# Shaping a nanobody against a tea plant yippee-like protein

The target is protein yippee-like At3g55890 from Camellia sinensis, or possibly one domain of it.

Target sequence: MWDGREMLYPDTLMVTFNQTTAAHFFLCCQCSTLLVLVKDLMHLIPDIMINAGIFQNVVNVDVAGEAHYRAEDANVVTDVNCKGCRKLLGWKFVFVPVQTKEVQTGRFLLHLKKLLRWDINDEPVENA

Starting nanobody sequence: QVQLVESGGGSVQAGGSLRLSCAASGRTFNLPVMAWFRQAPGKERENVAVIVRGNGLTYYAESVKGRFTISRDNAKNTVYLQMNSLKPEDTAVYYCAAVRVDDPGDPNSATETYWGQGTQVTVSS

Predicted structure:
């Protein structure tokens, strides 16, 4: 049983969040699949070419297996795709040799333009 | 749960060669990434080389490219570092590292890095 997340259908590949009236989410911009809580955004990379967030506790994605691991600088990473529509969202840091407060092994880099922020008004928010 | 034991360190003159070994034991079935690090006196620990089990991907620090070769024997869960054309600047304690990835299909499965105790490499002029 995942912390703060429940599988509603044990034989499915999808996970939903326990929701409260204060909870906000990032969704896949293409299919609106729930991906991660706003509170699990650890760091923003404001570079105009990259424009990504570093996240923890990402769900409803497929993480490519070890046959597809690649290097990004010194880090070993692998592609992360939306489980709902297969859109490439970014990558998972499989190994970060020199960890920082922001970039750590096991975290995710997701491109913000591939995300929508959902709020209490039930209106999609532009990707950051 | 994973123990790493380095061997092969020692003293050698500049221009010489050494081969380091690191054997992993314990719960070793999910070690897709192994690596070598080093720490010279008064310096921070630095990554030297990384190897990935699944596709054999390797990475090298710029300071060792062309001189060092990382390899692994997946059946023995052992990683090697062949060090050629050694320089006094390569003098350091060399550490083996292994990354365990539990349930690689689970996006939030635990990952944990294990470290060996280190082996000294000394390169004299």
């Amino acid at each position: 049983m995942w912390d703060g997340r429940e599988m509603l259908y044990p034989d499915t590949l999808m996970v939903t969040f326990n929701q409260t009236t204060a909870a906000h989410f990032f969704l896949c911009c293409q299919c609106s699949t729930l991906l991660v809580l706003v509170k699990d955004l650890m760091h923003l990379i404001p570079d105009i070419m990259i424009n990504a967030g570093i996240f923890q506790n990402v769900v409803n994605v497929d993480v490519a297996g070890e046959a597809h691991y690649r290097a990004e600088d010194a880090n070993v990473v692998t592609d992360v795709n939306c489980k709902g529509c297969r859109k490439l969202l970014g990558w998972k840091f499989v190994f970060v040799p020199v960890q920082t407060k922001e970039v750590q092994t096991g975290r995710f880099l997701l491109h913000l333009k591939k995300l929508l922020r959902w709020d209490i008004n039930d209106e999609p928010v532009e990707n950051a | 749960q994973v123990q790493l034991v380095e061997s092969g360190g020692g003293s050698v003159q500049a221009g010489g060669s050494l081969r380091l070994s690191c054997a992993a034991s314990g719960r070793t079935f999910n070690l897709p990434v192994m690596a070598w690090f080093r720490q010279a006196p008064g310096k921070e620990r630095e990554n030297v080389a990384v190897i990935v089990r699944g596709n054999g991907l390797t990475y090298y620090a710029e300071s060792v490219k062309g001189r060092f070769t990382i390899s692994r024997d997946n059946a023995k869960n052992t990683v090697y570092l062949q060090m050629n054309s050694l320089k006094p600047e390569d003098t350091a304690v060399y550490y083996c590292a292994a990354v365990r990835v539990d349930d690689p299909g689970d996006p939030n499965s635990a990952t944990e890095t294990y470290w060996g105790q280190g082996t000294q490499v000394t390169v004299s002029s």

The target site combines strand residues, including Val76, Val94 and Phe95, with loop residues such as Glu66, Tyr69 and Thr105. Numbering runs sequentially along each chain, without an antibody scheme. All structures and binding effects here are computed predictions, not experimental findings. Each mutant edits the best nanobody design so far and is compared with it.

## 1. What does p.Asn55Tyr/p.Pro104Val do?

The mutant scores below the starting design. In CDR2, Asn55 hydrogen-bonds to the backbone of target Tyr69, whereas Tyr55 finds no stable contact, and neighbouring Gly54 loses its backbone bond to target Glu66. In CDR3, Val104 gives up proline's faint touch on target Val63. The lost bonds may explain the drop, but neither edit is tested alone.

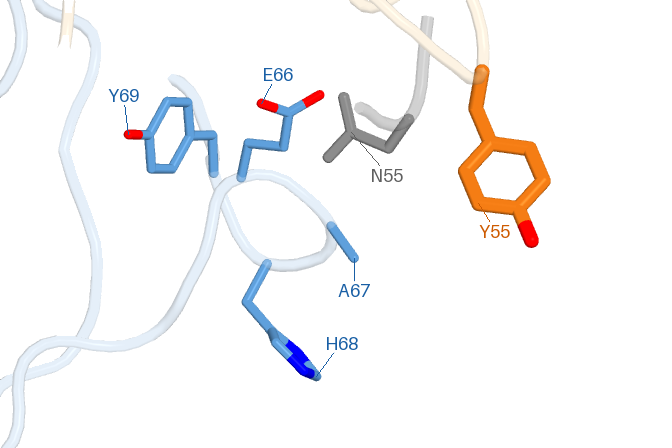
Close-up of p.Asn55Tyr near target Glu66 and Tyr69, with the old side chain gray, the new one orange and target residues blue. Only one of the repeated predictions is pictured each time, with dashes for its possible hydrogen bonds; the text counts only contacts that most of the models share.

## 2. How does p.Val33Ile fare?

The modelled interface improves, making this the best design so far. Val33 in CDR1 rests against target Tyr69 and Phe95. Isoleucine keeps both and also reaches Val76 and Val94, so its extra carbon probably fills this hydrophobic patch more completely.

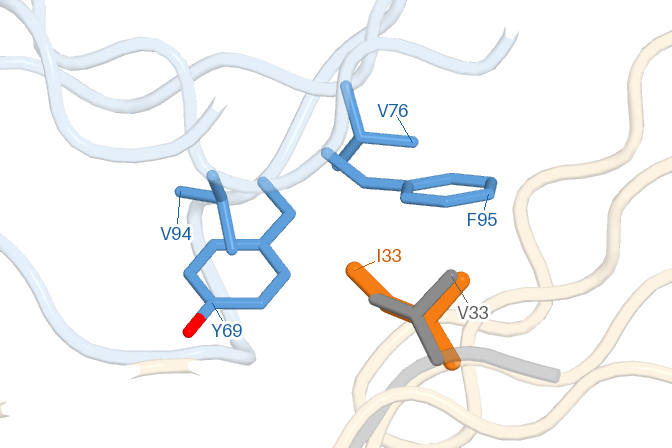
p.Val33Ile with target Tyr69, Val76, Val94 and Phe95.

## 3. What happens with p.Ile33Leu?

The predicted effect is negative, so Ile33 stays. Leucine retains target Val76 and Phe95 but loses Tyr69 and Val94. It matches isoleucine in size while branching farther from the backbone, which suggests that shape matters here.

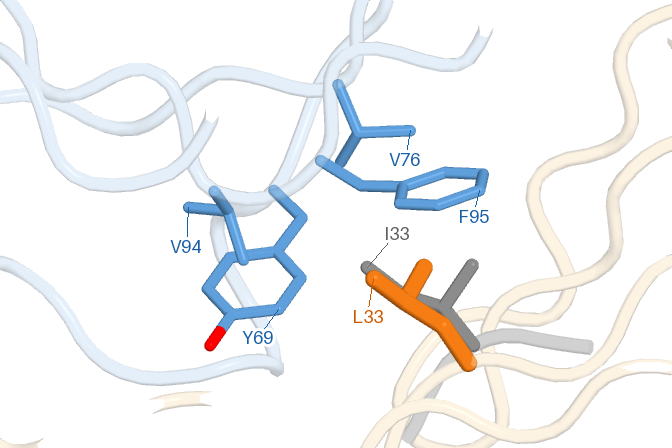
p.Ile33Leu with target Tyr69, Val76, Val94 and Phe95.

## 4. Where does p.Val101Ala/p.Asn108Ser land?

It comes out far behind in the prediction. Both edits shorten CDR3 side chains. Ala101 loses valine's light contact with target Tyr69 and Val94. Ser108 still lies against target Asn57 but lacks asparagine's hydrogen bond to the Val58 backbone. Either loss could loosen the loop.

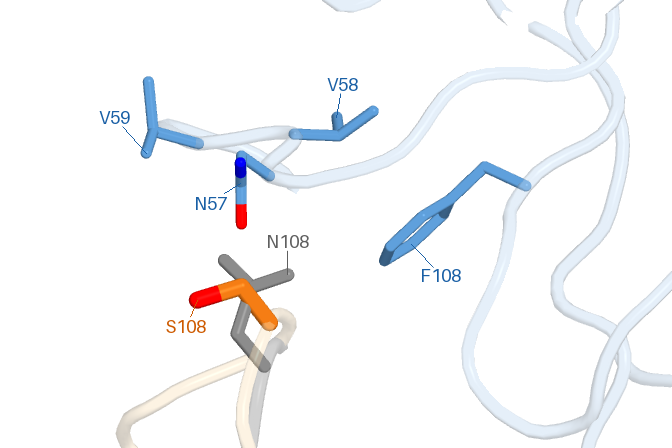
p.Asn108Ser with target Asn57, Val58, Val59 and Phe108.

## 5. What comes of p.Asn30Val/p.Ile33Leu?

The modelled interface deteriorates sharply. Beforehand, Asn30 in CDR1 only grazes target Glu66, while Ile33 fills the hydrophobic patch. The mutant cannot be placed reliably on the target, so its contacts offer no explanation. Leu33 alone costs less, hinting that Val30 adds to the damage.

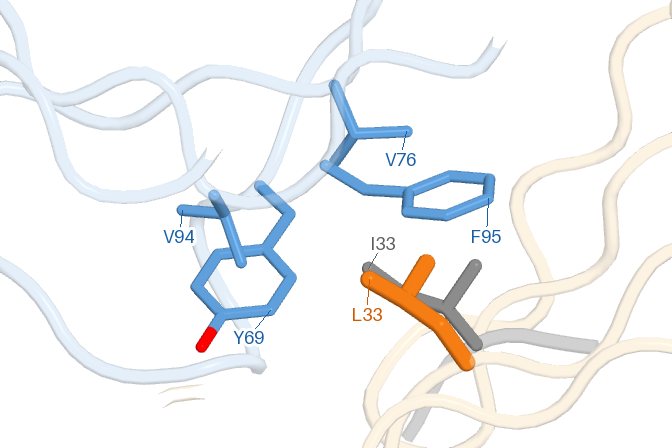
p.Ile33Leu with target Tyr69, Val76, Val94 and Phe95.

## 6. How does p.Gly105Tyr/p.Thr111Ile compare?

It scores above the best design so far, and both CDR3 edits carry forward. Tyr105 settles against target Gly65, where glycine has no lasting contact. Thr111 only brushes target Val94 and Thr105, whereas Ile111 packs against that threonine. Binder Asn55 also gains contact with target Ala67. Added nonpolar contact may help, though this mutant cannot apportion the credit.

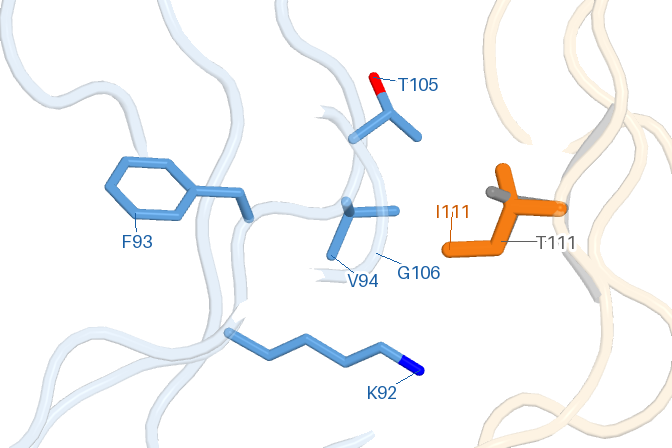
p.Thr111Ile with target Lys92, Val94 and Thr105.

## 7. What is the effect of p.Ile33Val/p.Arg53Asn?

The pair is predicted to be harmful. Val33 loses target Tyr69 and Val94, and neutral Asn53 in CDR2 gives up arginine's salt bridge to target Glu66. Binder Gly54 and Asn108 also lose contacts, although Ala35 gains target Phe95. Valine's earlier showing makes it a plausible cause.

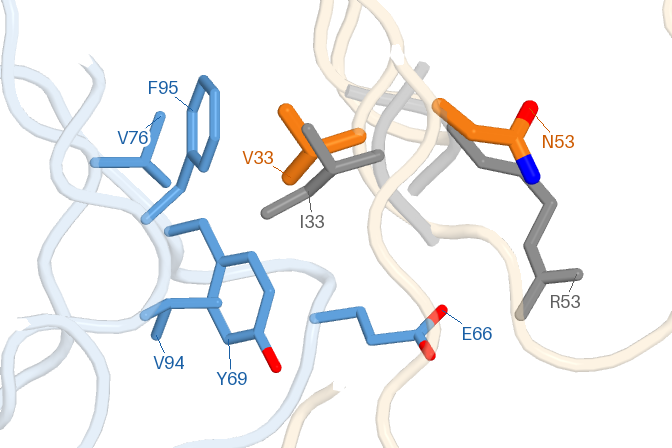
p.Ile33Val/p.Arg53Asn with target Glu66, Tyr69, Val76, Val94 and Phe95.

## 8. What does p.Val52Ser/p.Tyr105Trp change?

The mutant falls behind in the prediction. Val52 in CDR2 packs against target Tyr69 and Val76, while small, polar serine merely skims Tyr69. Trp105 loses target Gly65, and binder Leu57 trades target Ala71 for Val76. Thinner cover over the hydrophobic patch is a plausible but unisolated cause.

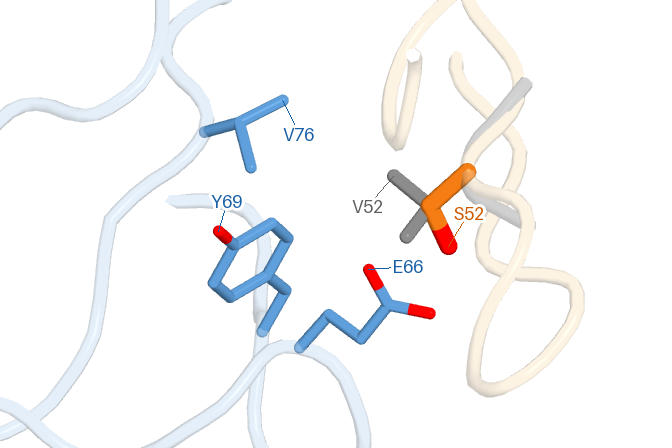
p.Val52Ser with target Glu66, Tyr69 and Val76.

## 9. How does p.Pro32Arg/p.Tyr105Ser turn out?

Its predicted effect is negative. Pro32 in CDR1 lies against target Glu66 and Tyr69; arginine forms a salt bridge with the former but leaves the latter. Ser105 trades target Gly65 for a faint touch on Val63. Binder Ala35 and Pro104 gain contacts, but Ile33 loses target Val94 and Asn108 no longer packs against target Asn57. The gains apparently fail to compensate.

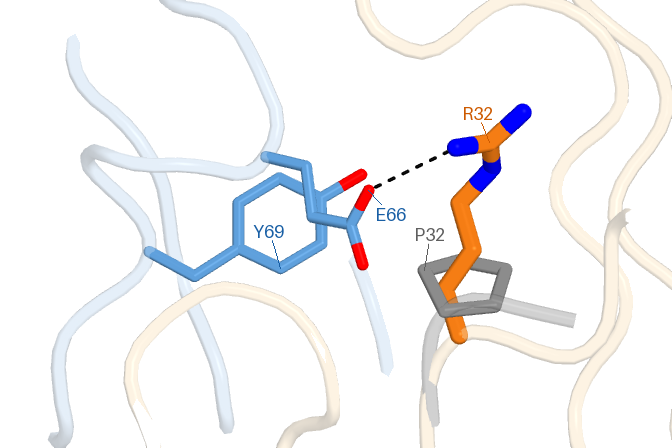
p.Pro32Arg with target Glu66 and Tyr69.

## 10. What does p.Arg53Ser do?

It is predicted to be harmless, with no gain either, so Arg53 stays. Serine hardly reaches target Glu66, and both the salt bridge and binder Gly54's bond to that glutamate disappear. These links seem dispensable, pointing to Val33 as the likelier liability in mutant 7.

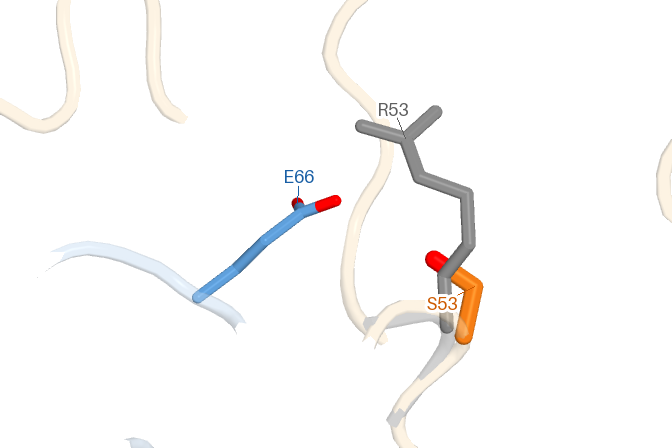
p.Arg53Ser with target Glu66.

## 11. How does p.Pro104Glu/p.Thr113Glu fare?

It scores about level, and neither CDR3 edit is kept. Pro104 grazes target Val63 and Tyr69; Glu104 instead meets Gly65 and hydrogen-bonds to the Glu66 backbone, bringing negative charges close together. Glu113 packs against target Phe95, which threonine only brushes. Repulsion may cancel the added contacts.

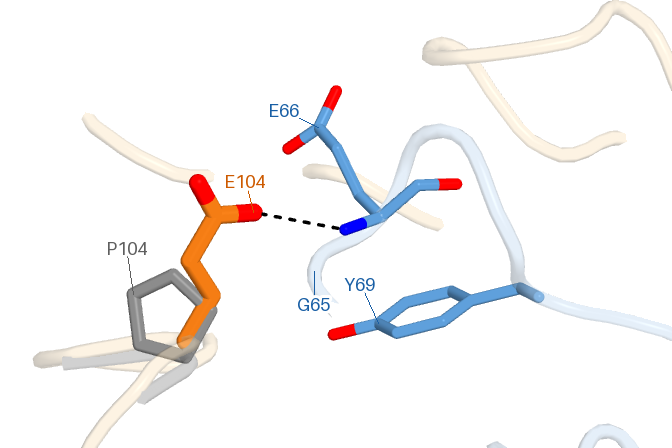
p.Pro104Glu with target Gly65, Glu66 and Tyr69.

## 12. What happens with p.Tyr105Phe/p.Ser109Arg?

The mutant scores far below the best design so far. Phe105 loses target Gly65, while Arg109 in CDR3, like serine, makes only marginal contact with target Lys92. Binder Gly54 loses its bond to target Glu66 and Asn55 its packing on Ala67, though Ala35 gains target Phe95. Arginine's bulk or charge may be unwelcome near lysine, but the contacts leave so large a drop unexplained.

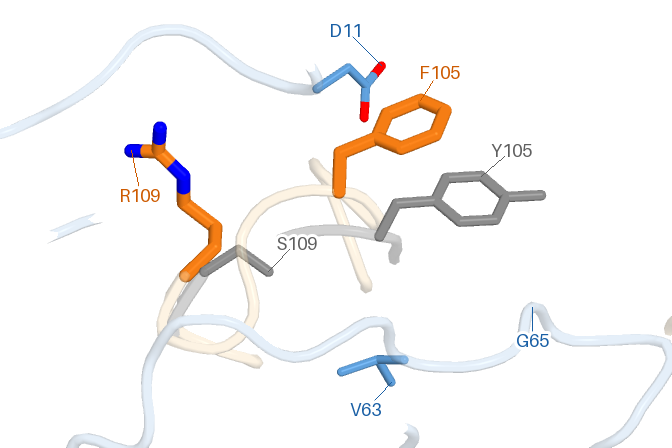
p.Tyr105Phe/p.Ser109Arg with target Asp11, Val63 and Gly65.

## 13. Where does p.Ile33Gly land?

Its predicted effect is strongly negative, and no dependable binding pose emerges. Glycine removes the side chain that spans target Tyr69, Val76, Val94 and Phe95. This presumably leaves the patch unfilled and may also make CDR1 more flexible.

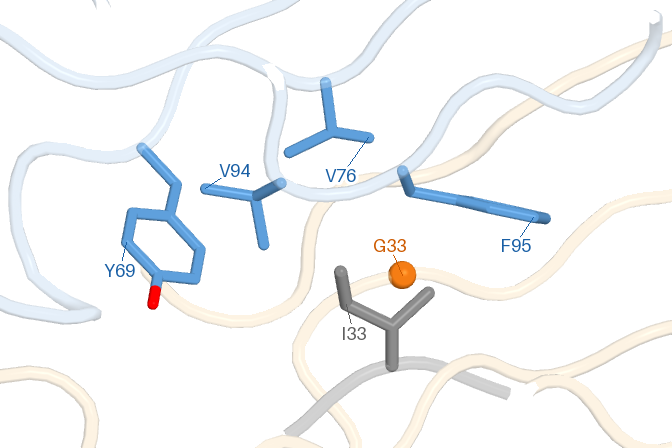
p.Ile33Gly with target Tyr69, Val76, Val94 and Phe95.

## 14. What comes of p.Tyr59Leu/p.Ser109Gly?

It comes out ahead in the prediction, and both edits are kept. In CDR2, Tyr59 rests on target Ala74, whereas Leu59 rests on Ala71. Gly109 stays at the fringe of target Lys92, as serine does. Leucine may fit this loop better, or glycine may relax CDR3; the pairing leaves that open.

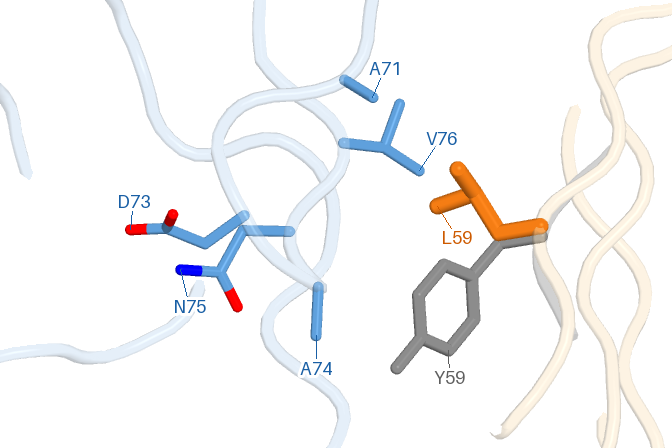
p.Tyr59Leu with target Ala71, Ala74 and Val76.

## 15. How does p.Ala35Trp/p.Arg53His compare?

The modelled interface deteriorates greatly. Trp35 in CDR1 presses on target Phe95, which alanine only grazes, but framework Phe37 loses target Phe95 and Pro97. Binder Asn47 gains a hydrogen bond to the Pro97 backbone, and His53 drops the salt bridge to target Glu66. Since Ser53 is tolerated, crowding by tryptophan is the likelier cause.

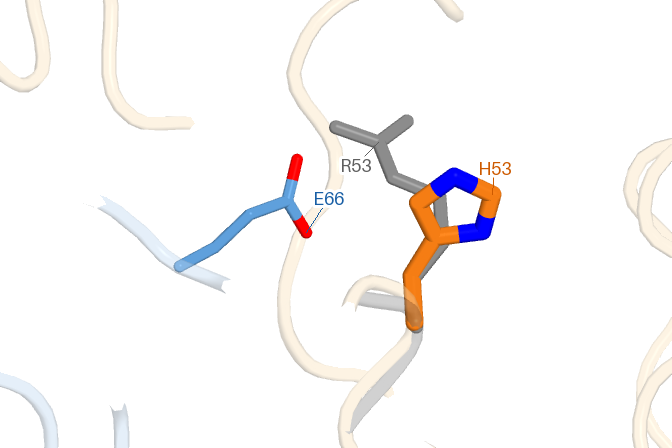
p.Arg53His with target Glu66.

## 16. What is the effect of p.Tyr105Gly?

The prediction is essentially unchanged, and Tyr105 stays. Glycine loses the contact with target Gly65 at no evident cost. This suggests that Ile111 supplies the gain in mutant 6, and that losing Gly65 does not itself explain mutants 8, 9 and 12.

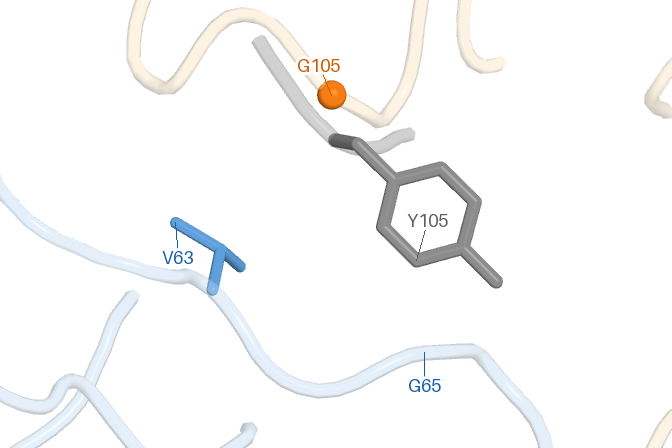
p.Tyr105Gly with target Val63 and Gly65.

## 17. What does p.Pro32Lys change?

The predicted effect is neutral, so Pro32 stays. Lysine gives up proline's contact with target Tyr69 and forms a salt bridge to Glu66, while binder Ile111 gains target Val94. As with Arg32, pairing with this glutamate brings no evident net benefit, perhaps because water competes for the charges.

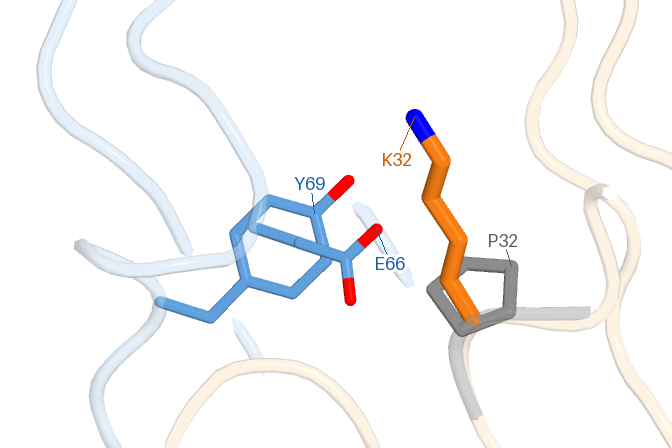
p.Pro32Lys with target Glu66 and Tyr69.

## What does this target want from a binder?

The best design overall is mutant 14, carrying p.Val33Ile/p.Tyr59Leu/p.Gly105Tyr/p.Ser109Gly/p.Thr111Ile. It scores far above the start, with a confidently predicted interface.

Final sequence: QVQLVESGGGSVQAGGSLRLSCAASGRTFNLPIMAWFRQAPGKERENVAVIVRGNGLTLYAESVKGRFTISRDNAKNTVYLQMNSLKPEDTAVYYCAAVRVDDPYDPNGAIETYWGQGTQVTVSS

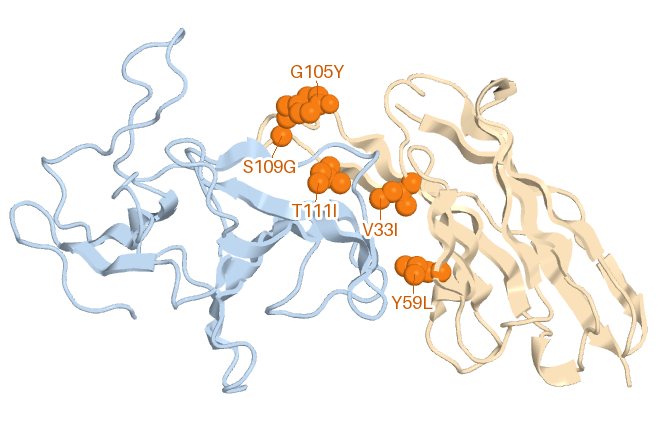
The final complex, with the target pale blue, the binder pale orange and side chains that differ from the start as orange spheres.

The predictions favor close-fitting hydrophobic side chains over target Tyr69, Val76, Val94 and Phe95. Binder Ile33 has the clearest support, outperforming valine, leucine and glycine. Val52, Val50, Val99 and Phe37 surround it in covering this surface. Farther out, the models favor Ile111 against target Thr105, and Leu59 together with Gly109.

The favored design also keeps Asn55 and Asn108, whose amides suit the target's backbone, and Pro107 against target Val61 and Phe108. Salt bridges to target Glu66 and the ring at binder position 105 appear optional.

The predictions argue against shrinking or reshaping Ile33. With less certainty, because these edits come in pairs, they also discourage bulk at binder position 35, serine at 52, arginine at 109 and replacing the asparagines that bond to the target's backbone.